Let's begin with a phenylalanine. It sits in a loop of our target, a DUF7684 domain-containing protein from a Gammaproteobacteria bacterium. That loop also offers an isoleucine, a methionine and a glutamate, and beside it runs a helix with a leucine among polar neighbours.

Here is the target: MEYIQLTEQKGLPGIGHFAPFKIVLAIEDVVGPSRQNEVSNWLVEMGGKCVMICGDHCKSWEQSIRQANLDQVDIENMGPQEFVMITTHEHDRLRNVFWHAKHVARHSHVKINNILTIHIGSQDRSVEYLAMFEKA

And here is our starting binder, a nanobody of 120 residues: QVKLQQSGGGLVQPGGSLRLSCAASESVSGLNLMGWYRQAPGNQRELVATILNEGIAKYADSVKGRFTISRDNAKNTVYLQMNNLEPGDTAVYYCNLIDIDADLNFPRYWGQGTQVTVSS

This is the structural model for those sequences.
Amino acid sequence: MEYIQLTEQKGLPGIGHFAPFKIVLAIEDVVGPSRQNEVSNWLVEMGGKCVMICGDHCKSWEQSIRQANLDQVDIENMGPQEFVMITTHEHDRLRNVFWHAKHVARHSHVKINNILTIHIGSQDRSVEYLAMFEKA
Amino acid sequence: QVKLQQSGGGLVQPGGSLRLSCAASESVSGLNLMGWYRQAPGNQRELVATILNEGIAKYADSVKGRFTISRDNAKNTVYLQMNNLEPGDTAVYYCNLIDIDADLNFPRYWGQGTQVTVSS
């Protein structure tokens, strides 16, 4: 599992070489709408196919990622392979979301072997999150 | 099978307005897109506007700011308000529904078409 911490102003790294991938989007901090849209477009552009959103108020992130997906696809010719699957896990413990990502989450039409954790927060959680993922 | 019944359309002068409606014969459970495509003679069909049942919409650049898509989920109906119409908007407008079903290849349903003519 790859871990990427994003703060409000941090530049978005190139992750296209992991594509296609599943995303655990762990929301700890609130970011502005422009940053939310930027991250959402980046996740879709880089090849995210399955997004599990956890933390507080996941609905606005779900809407932002859905808009990014629709903006980037040719709607007339869209098939399941172009559609990003999104689930919200607002009240779940992060350990359970990692277990879901590892054992349950599938894209019906795209084979996905890579899992990325995108952490929206000001503290580095890499040691803690990697440990939770390994035990899941 | 879902059937789409269109209404509205007709002849209008440049700068005028029209409102298109499209009613689905039944509700589609789960996520779906309803919207319009248009085709002028000699051209390929193009997306005009589409809207998710949850409210997120996409517009063709050529109609952005002039057309507004909306839907009433209780009536299984989608609406296209077309303002400031131009001769280039002349086309047959087709209602479309895409059922976003991961087990199927996203079934698509089409309305019968309605003519919109902007005369100059």
């Amino acid at each position: 599992m790859e871990y990427i911490q994003l703060t409000e102003q941090k530049g978005l790294p190139g992750i296209g070489h992991f594509a296609p991938f599943k995303i655990v989007l762990a929301i700890e901090d609130v970011v502005g709408p422009s940053r939310q849209n930027e991250v959402s477009n980046w996740l879709v552009e880089m090849g995210g196919k399955c997004v599990m959103i956890c933390g507080d108020h996941c609905k606005s992130w779900e809407q932002s990622i859905r808009q990014a997906n629709l903006d980037q696809v040719d709607i007339e010719n869209m098939g399941p392979q172009e559609f990003v699957m999104i689930t919200t896990h607002e009240h779940d413990r992060l350990r359970n979301v990692f277990w879901h990502a590892k054992h349950v989450a599938r894209h019906s039409h795209v084979k996905i072997n890579n899992i990325l954790t995108i952490h929206i927060g000001s503290q580095d959680r890499s040691v803690e999150y990697l440990a939770m993922f390994e035990k899941a | 099978q879902v059937k789409l019944q269109q209404s509205g359309g007709g002849l209008v002068q440049p700068g005028g307005s029209l409102r298109l409606s499209c009613a689905a014969s039944e509700s589609v459970s789960g996520l779906n897109l309803m919207g319009w495509y248009r085709q002028a003679p000699g051209n390929q069909r193009e997306l005009v506007a589409t809207i998710l049942n949850e409210g997120i919409a996409k517009y063709a650049d050529s109609v952005k700011g002039r057309f507004t898509i909306s839907r009433d989920n209780a009536k299984n109906t989608v609406y296209l308000q077309m303002n400031n119409l131009e001769p280039g908007d002349t086309a047959v407008y087709y209602c479309n529904l895409i059922d976003i079903d991961a087990d199927l290849n996203f079934p698509r349903y089409w309305g019968q078409g309605t003519q919109v003519t902007v005369s100059s």

Every structure is computed, and every effect reflects how a prediction rates the interface, so nothing here is measured. Numbering runs sequentially along each chain, without an antibody scheme.

At the outset, the binder's CDR2 lies along the target helix, from E62 to D71. CDR1 and CDR3 meet at our phenylalanine, target F83, while framework residues Y37 and R45 hold target E76. We make each mutant from the best design so far, which we'll call the parent.

We start with L52W in CDR2, where the leucine rests against target R66 and L70. With this mutation, the binder is predicted to bind much less strongly. The tryptophan keeps L70 and reaches F83 but leaves R66. CDR3 picks up contacts, while binder A57 loses its backbone hydrogen bond to target Q67. The bulky ring probably shifts how this parent sits on the helix, and we leave it behind.

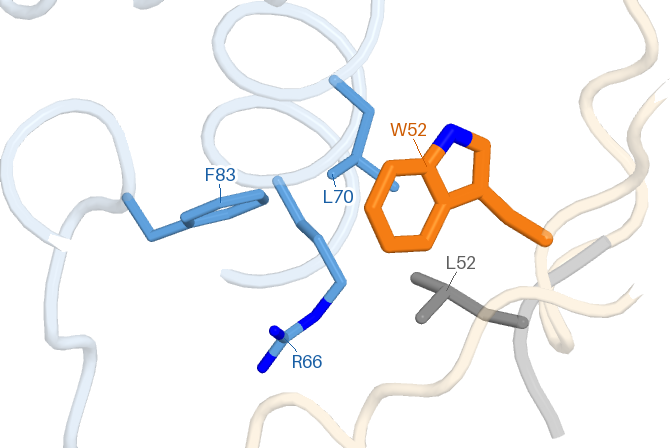
Here is L52W, with the old side chain gray, the new one orange, and target R66, L70 and F83 blue. These views use one predicted model apiece and draw its polar contacts as dashes; the text counts only contacts that most of the models share.

Next comes I100L in CDR3, where the isoleucine touches target F83. The predicted outcome is a large loss of binding. The binder can no longer be placed reliably, so we have no contacts to explain it. Moving a methyl branch may be enough to upset CDR3 in this parent, which stays as it is.

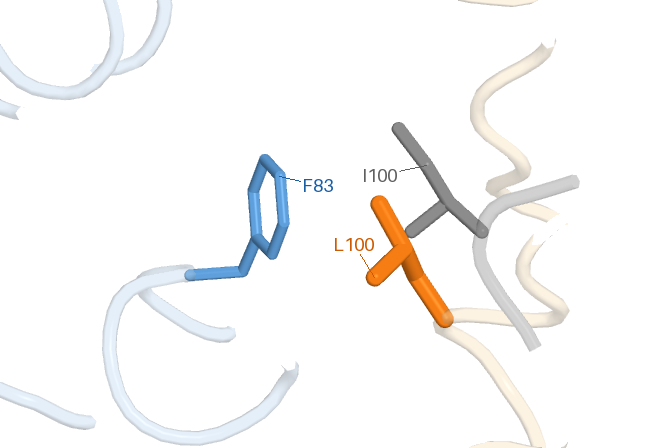
Binder mutation I100L appears beside target F83.

Now take I56V+L104G. In CDR2, I56 lies against target Q63, R66 and Q67, while in CDR3, L104 only grazes target P80 and H109. Carrying both mutations, the binder improves on the parent in predicted binding, and becomes our new parent. The valine trades Q63 for L70, and the glycine still grazes the same residues. A smaller side chain may suit the helix, or glycine may let CDR3 relax, but we can't separate the two.

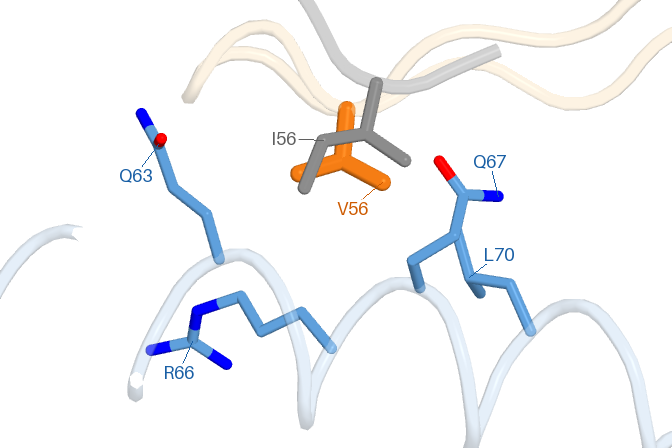
We see I56V with target Q63, R66, Q67 and L70.

What about R108Q? This CDR3 arginine hydrogen bonds to the backbone of target I75, E76 and M78. In the prediction, the mutation strongly disfavors binding. Glutamine finds no lasting contact, and target E76 loses both its hydrogen bond with binder Y37 and its salt bridge with binder R45. Arginine's long reach and spread of donors probably hold the target loop where the framework can meet it. We keep the arginine.

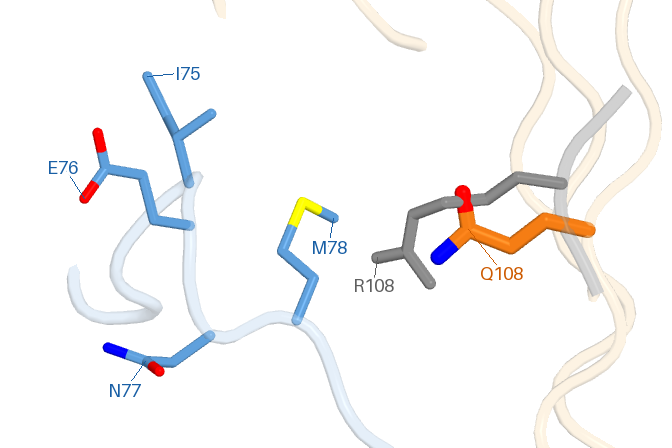
This is R108Q alongside target I75, E76, N77 and M78.

Staying in CDR3, consider I100P+D103E. I100 leans on target F83, and D103 just brushes target H109. Our summary for this pair is a large predicted setback, so the parent stands. Proline still touches F83, but the glutamate has no stable partner, binder L52 and V56 leave target L70, and binder Y37 loses its hydrogen bond. Proline's constrained backbone might distort the loop, though either mutation could be responsible.

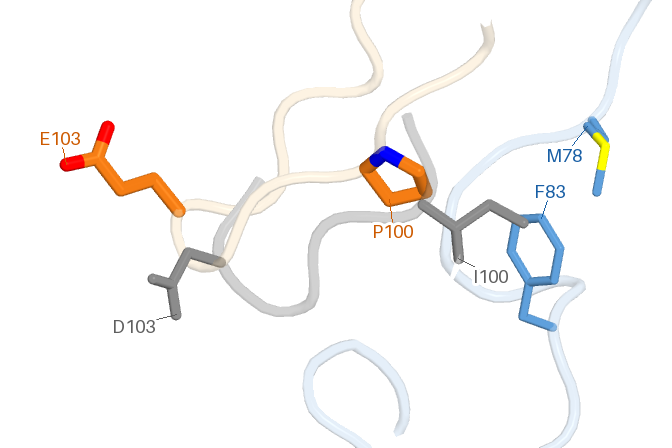
I100P+D103E is drawn with target M78 and F83.

Over in CDR2, we have V56N+K58W. The valine contacts target R66, Q67 and L70. The lysine hydrogen bonds to the backbone of target L70 and V73 and lies against L70, D71 and I75. Mutated this way, the binder is expected to bind much less strongly. Asparagine makes hydrogen bonds to Q63 and Q67, but tryptophan retains only I75, and binder Y37 again loses its hydrogen bond. The new bonds may fail to repay the loss of the lysine's hold, although neither mutation is tested alone. Neither goes forward.

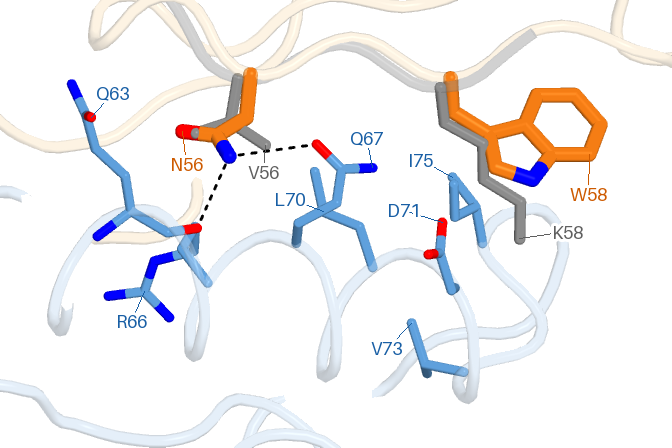
V56N+K58W is shown with target Q63, R66, Q67, L70, D71, V73 and I75.

With I100Y, an aromatic ring replaces the CDR3 isoleucine that touches target F83. The computed outcome is a large loss of binding, and the parent stays. No dependable arrangement of the complex emerges, so it is only a guess that tyrosine is too bulky here.

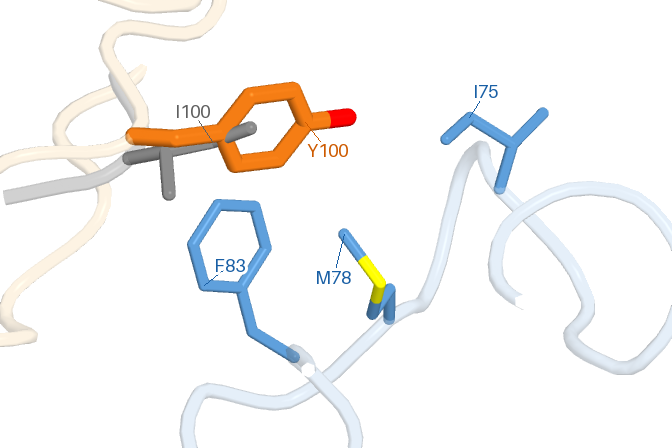
Here we have I100Y near target I75, M78 and F83.

Now I100L returns, on the parent containing V56 and G104, where the isoleucine still rests on target F83. Carrying leucine, the binder is improved in predicted binding, and we adopt it as the parent. Leucine touches F83 too, so the contacts don't explain the gain. But notice that this same mutation hurt the starting design. Perhaps nearby G104 lets CDR3 accommodate the different branching, though position 56 has changed as well.

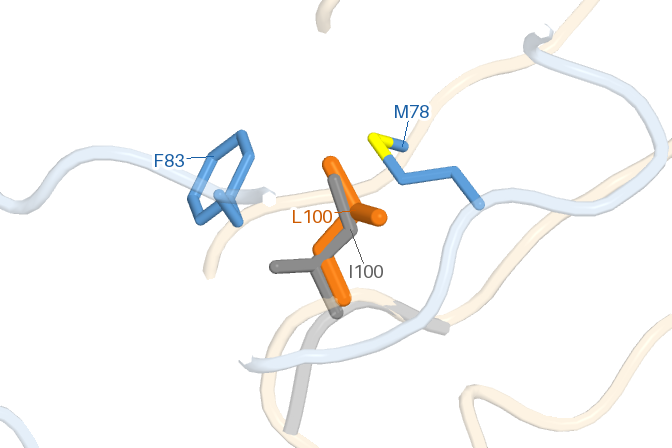
This view shows I100L with target M78 and F83.

On this parent we revisit L52W, with the leucine again against target R66 and L70. As modelled, the mutation strongly disfavors binding, and we drop it. Tryptophan keeps both partners and adds F83, yet binder L33 and T50 lose target I75, and binder Y37 loses its hydrogen bond to E76. Making room for the ring seems to cost contacts elsewhere.

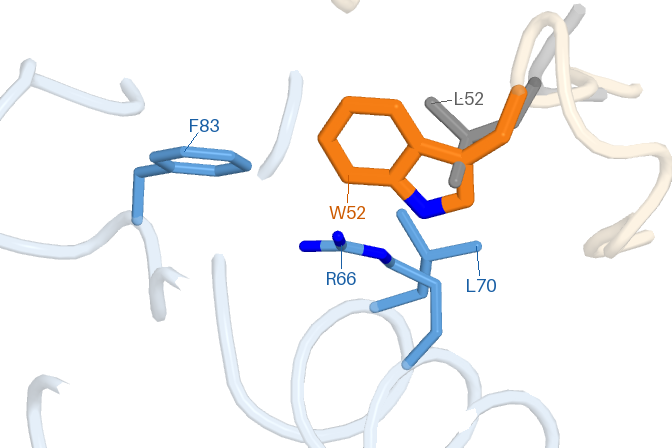
L52W is pictured among target R66, L70 and F83.

Our next mutant is A57K+R108V. In CDR2, A57 hydrogen bonds through its backbone to target Q67, while R108 holds the backbone of the target loop. In sum, this is a large predicted setback, and the parent is unchanged. Lysine preserves the backbone bond, but valine makes no steady contact, binder Y37 loses its hydrogen bond, and binder T50 leaves target I75. The resemblance to R108Q points toward the missing arginine, without clearing A57K.

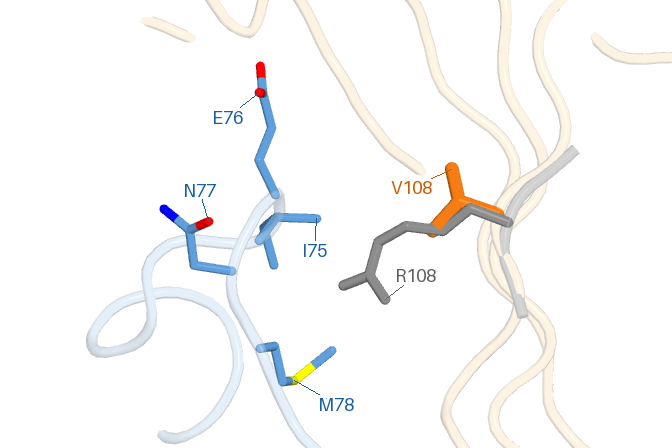
We see R108V beside target I75, E76, N77 and M78.

Then there is N105D, at a CDR3 position with no consistent target contact. If we make this mutation, the binder is predicted to bind less strongly, so we keep asparagine. The aspartate merely skims target P80, which explains little. Its negative charge may be costly to bring near the interface, or may alter the loop's shape.

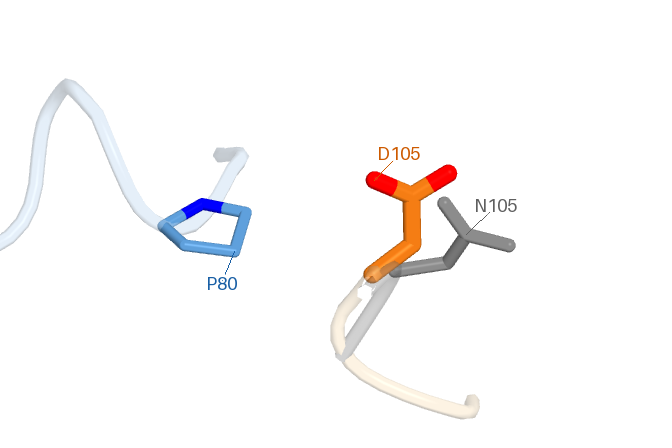
N105D appears with target P80.

Let's look at L52W+A57T, both in CDR2. The leucine touches target R66 and L70, and the alanine's backbone bonds to Q67. The predicted outcome is a loss of binding, and the parent stays. Threonine keeps that bond, while tryptophan exchanges L70 for F83. Binder T50 loses target I75, and binder K58 no longer lies against target D71. Again the ring may be displacing its neighbours, though the loss is milder than with L52W alone.

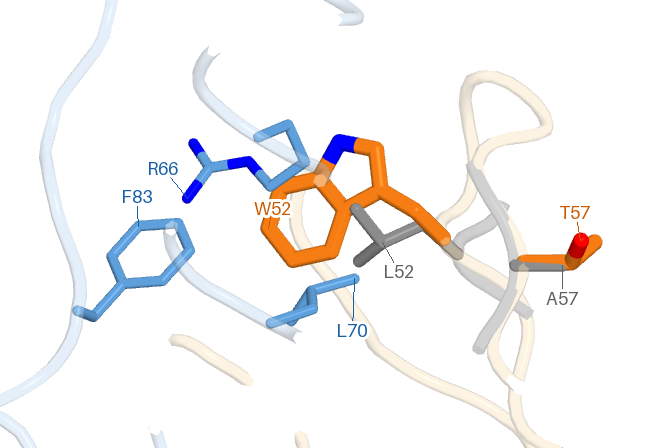
This is L52W+A57T with target R66, L70 and F83.

In L31A+V56I, we shorten a CDR1 leucine that touches target F83 and lengthen the valine, which in this parent contacts target Q63, R66 and Q67. Carrying the pair, the binder is impaired in modelled binding, so we set it aside. Isoleucine keeps the same partners, while alanine loses F83. An unfavorable approach between binder E54 and target E62 also disappears. The lost hydrophobic cover on F83 is a plausible cause, but the mutations aren't separated.

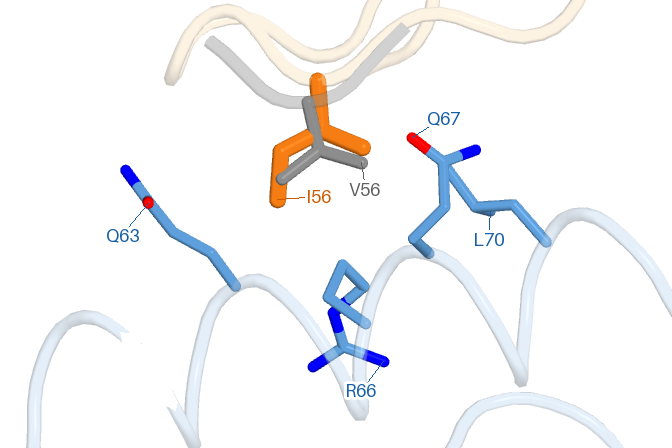
V56I is drawn against target Q63, R66, Q67 and L70.

Now consider L52W+P107G. L52 sits against target R66 and L70, and P107, in CDR3, has no stable target contact. Together, these mutations are predicted to favor binding, and this mutant becomes the parent. Tryptophan hydrogen bonds to the backbone of target R66 and nestles among R66, N69, L70, M78 and F83, bridging helix and loop. Binder L31 gains target R66 and M85, and binder T50 gains L70, although some packing on target I75 and the bond to Q67 are lost.

The glycine itself makes no lasting contact. Yet L52W alone fared badly on the same parent, so P107G makes the difference when tryptophan is present. Perhaps a more flexible CDR3 lets the interface settle around the ring. Without P107G alone, we can't say how much the tryptophan adds.

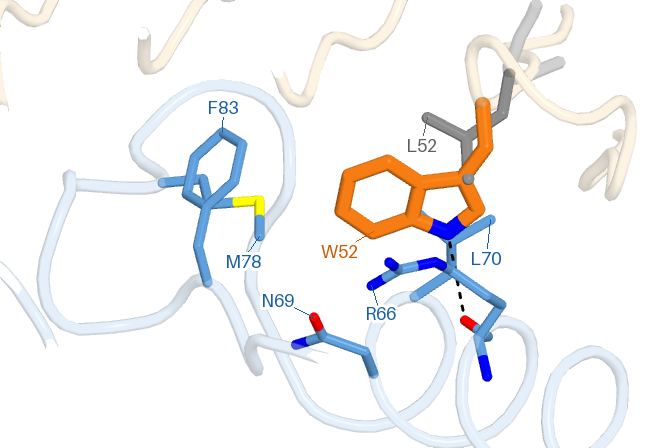
Here L52W is shown with target R66, N69, L70, M78 and F83.

We turn to W52R+A102L. W52 spans the target's helix and loop, while A102 in CDR3 has no steady partner in this parent. The summary here is a large predicted setback, and neither mutation is kept. The complex has no trustworthy arrangement to inspect. Arginine may be unwelcome beside positive target R66 and hydrophobic L70 and F83, but A102L could also contribute.

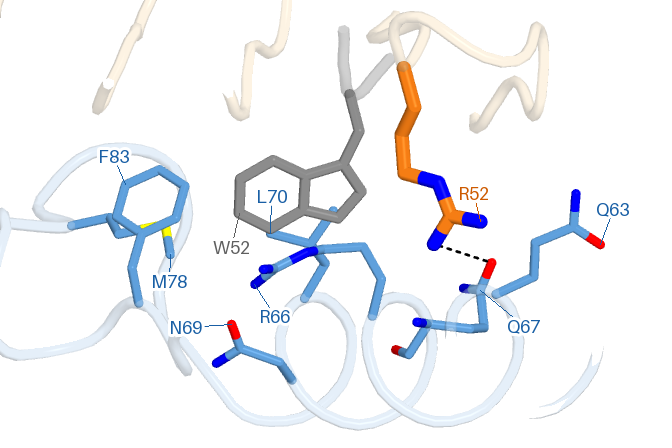
W52R appears with target Q63, R66, Q67, N69, L70, M78 and F83.

Our best design, then, carries L52W+I56V+I100L+L104G+P107G. Its interface is confidently modelled, and its predicted binding is far better than that of the start.

Here is its sequence: QVKLQQSGGGLVQPGGSLRLSCAASESVSGLNLMGWYRQAPGNQRELVATIWNEGVAKYADSVKGRFTISRDNAKNTVYLQMNNLEPGDTAVYYCNLIDLDADGNFGRYWGQGTQVTVSS

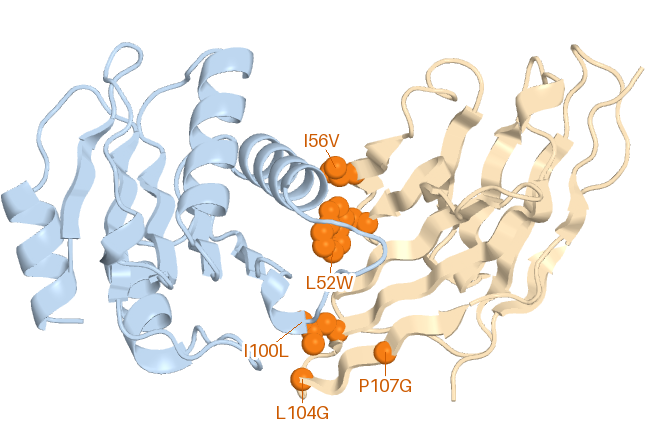
The whole final complex shows the target in pale blue, the binder in pale orange, and the side chains that differ from the start as orange spheres.

So what does this target want? The predictions favor hydrophobic cover around target F83, supplied by binder L31, I98, L100 and F106. Along the target helix, they favor a compact hydrophobic residue at binder position 56 and a lysine at 58, which reaches the backbone of target L70 and the charge of D71. For the target loop around E76, they favor arginine at binder position 108, accompanied by framework Y37 and R45.

They disfavor shorter, uncharged residues at binder position 108, tyrosine at 100 and aspartate at 105. Paired mutations also cast doubt on alanine at 31, arginine at 52, tryptophan at 58 and proline at 100. And some preferences depend on context: leucine at 100 is favored only after I56V+L104G, and tryptophan at 52 only alongside G107. Both settings put a glycine in CDR3, so a side chain that the predictions reject in one parent is worth another look once that loop has changed.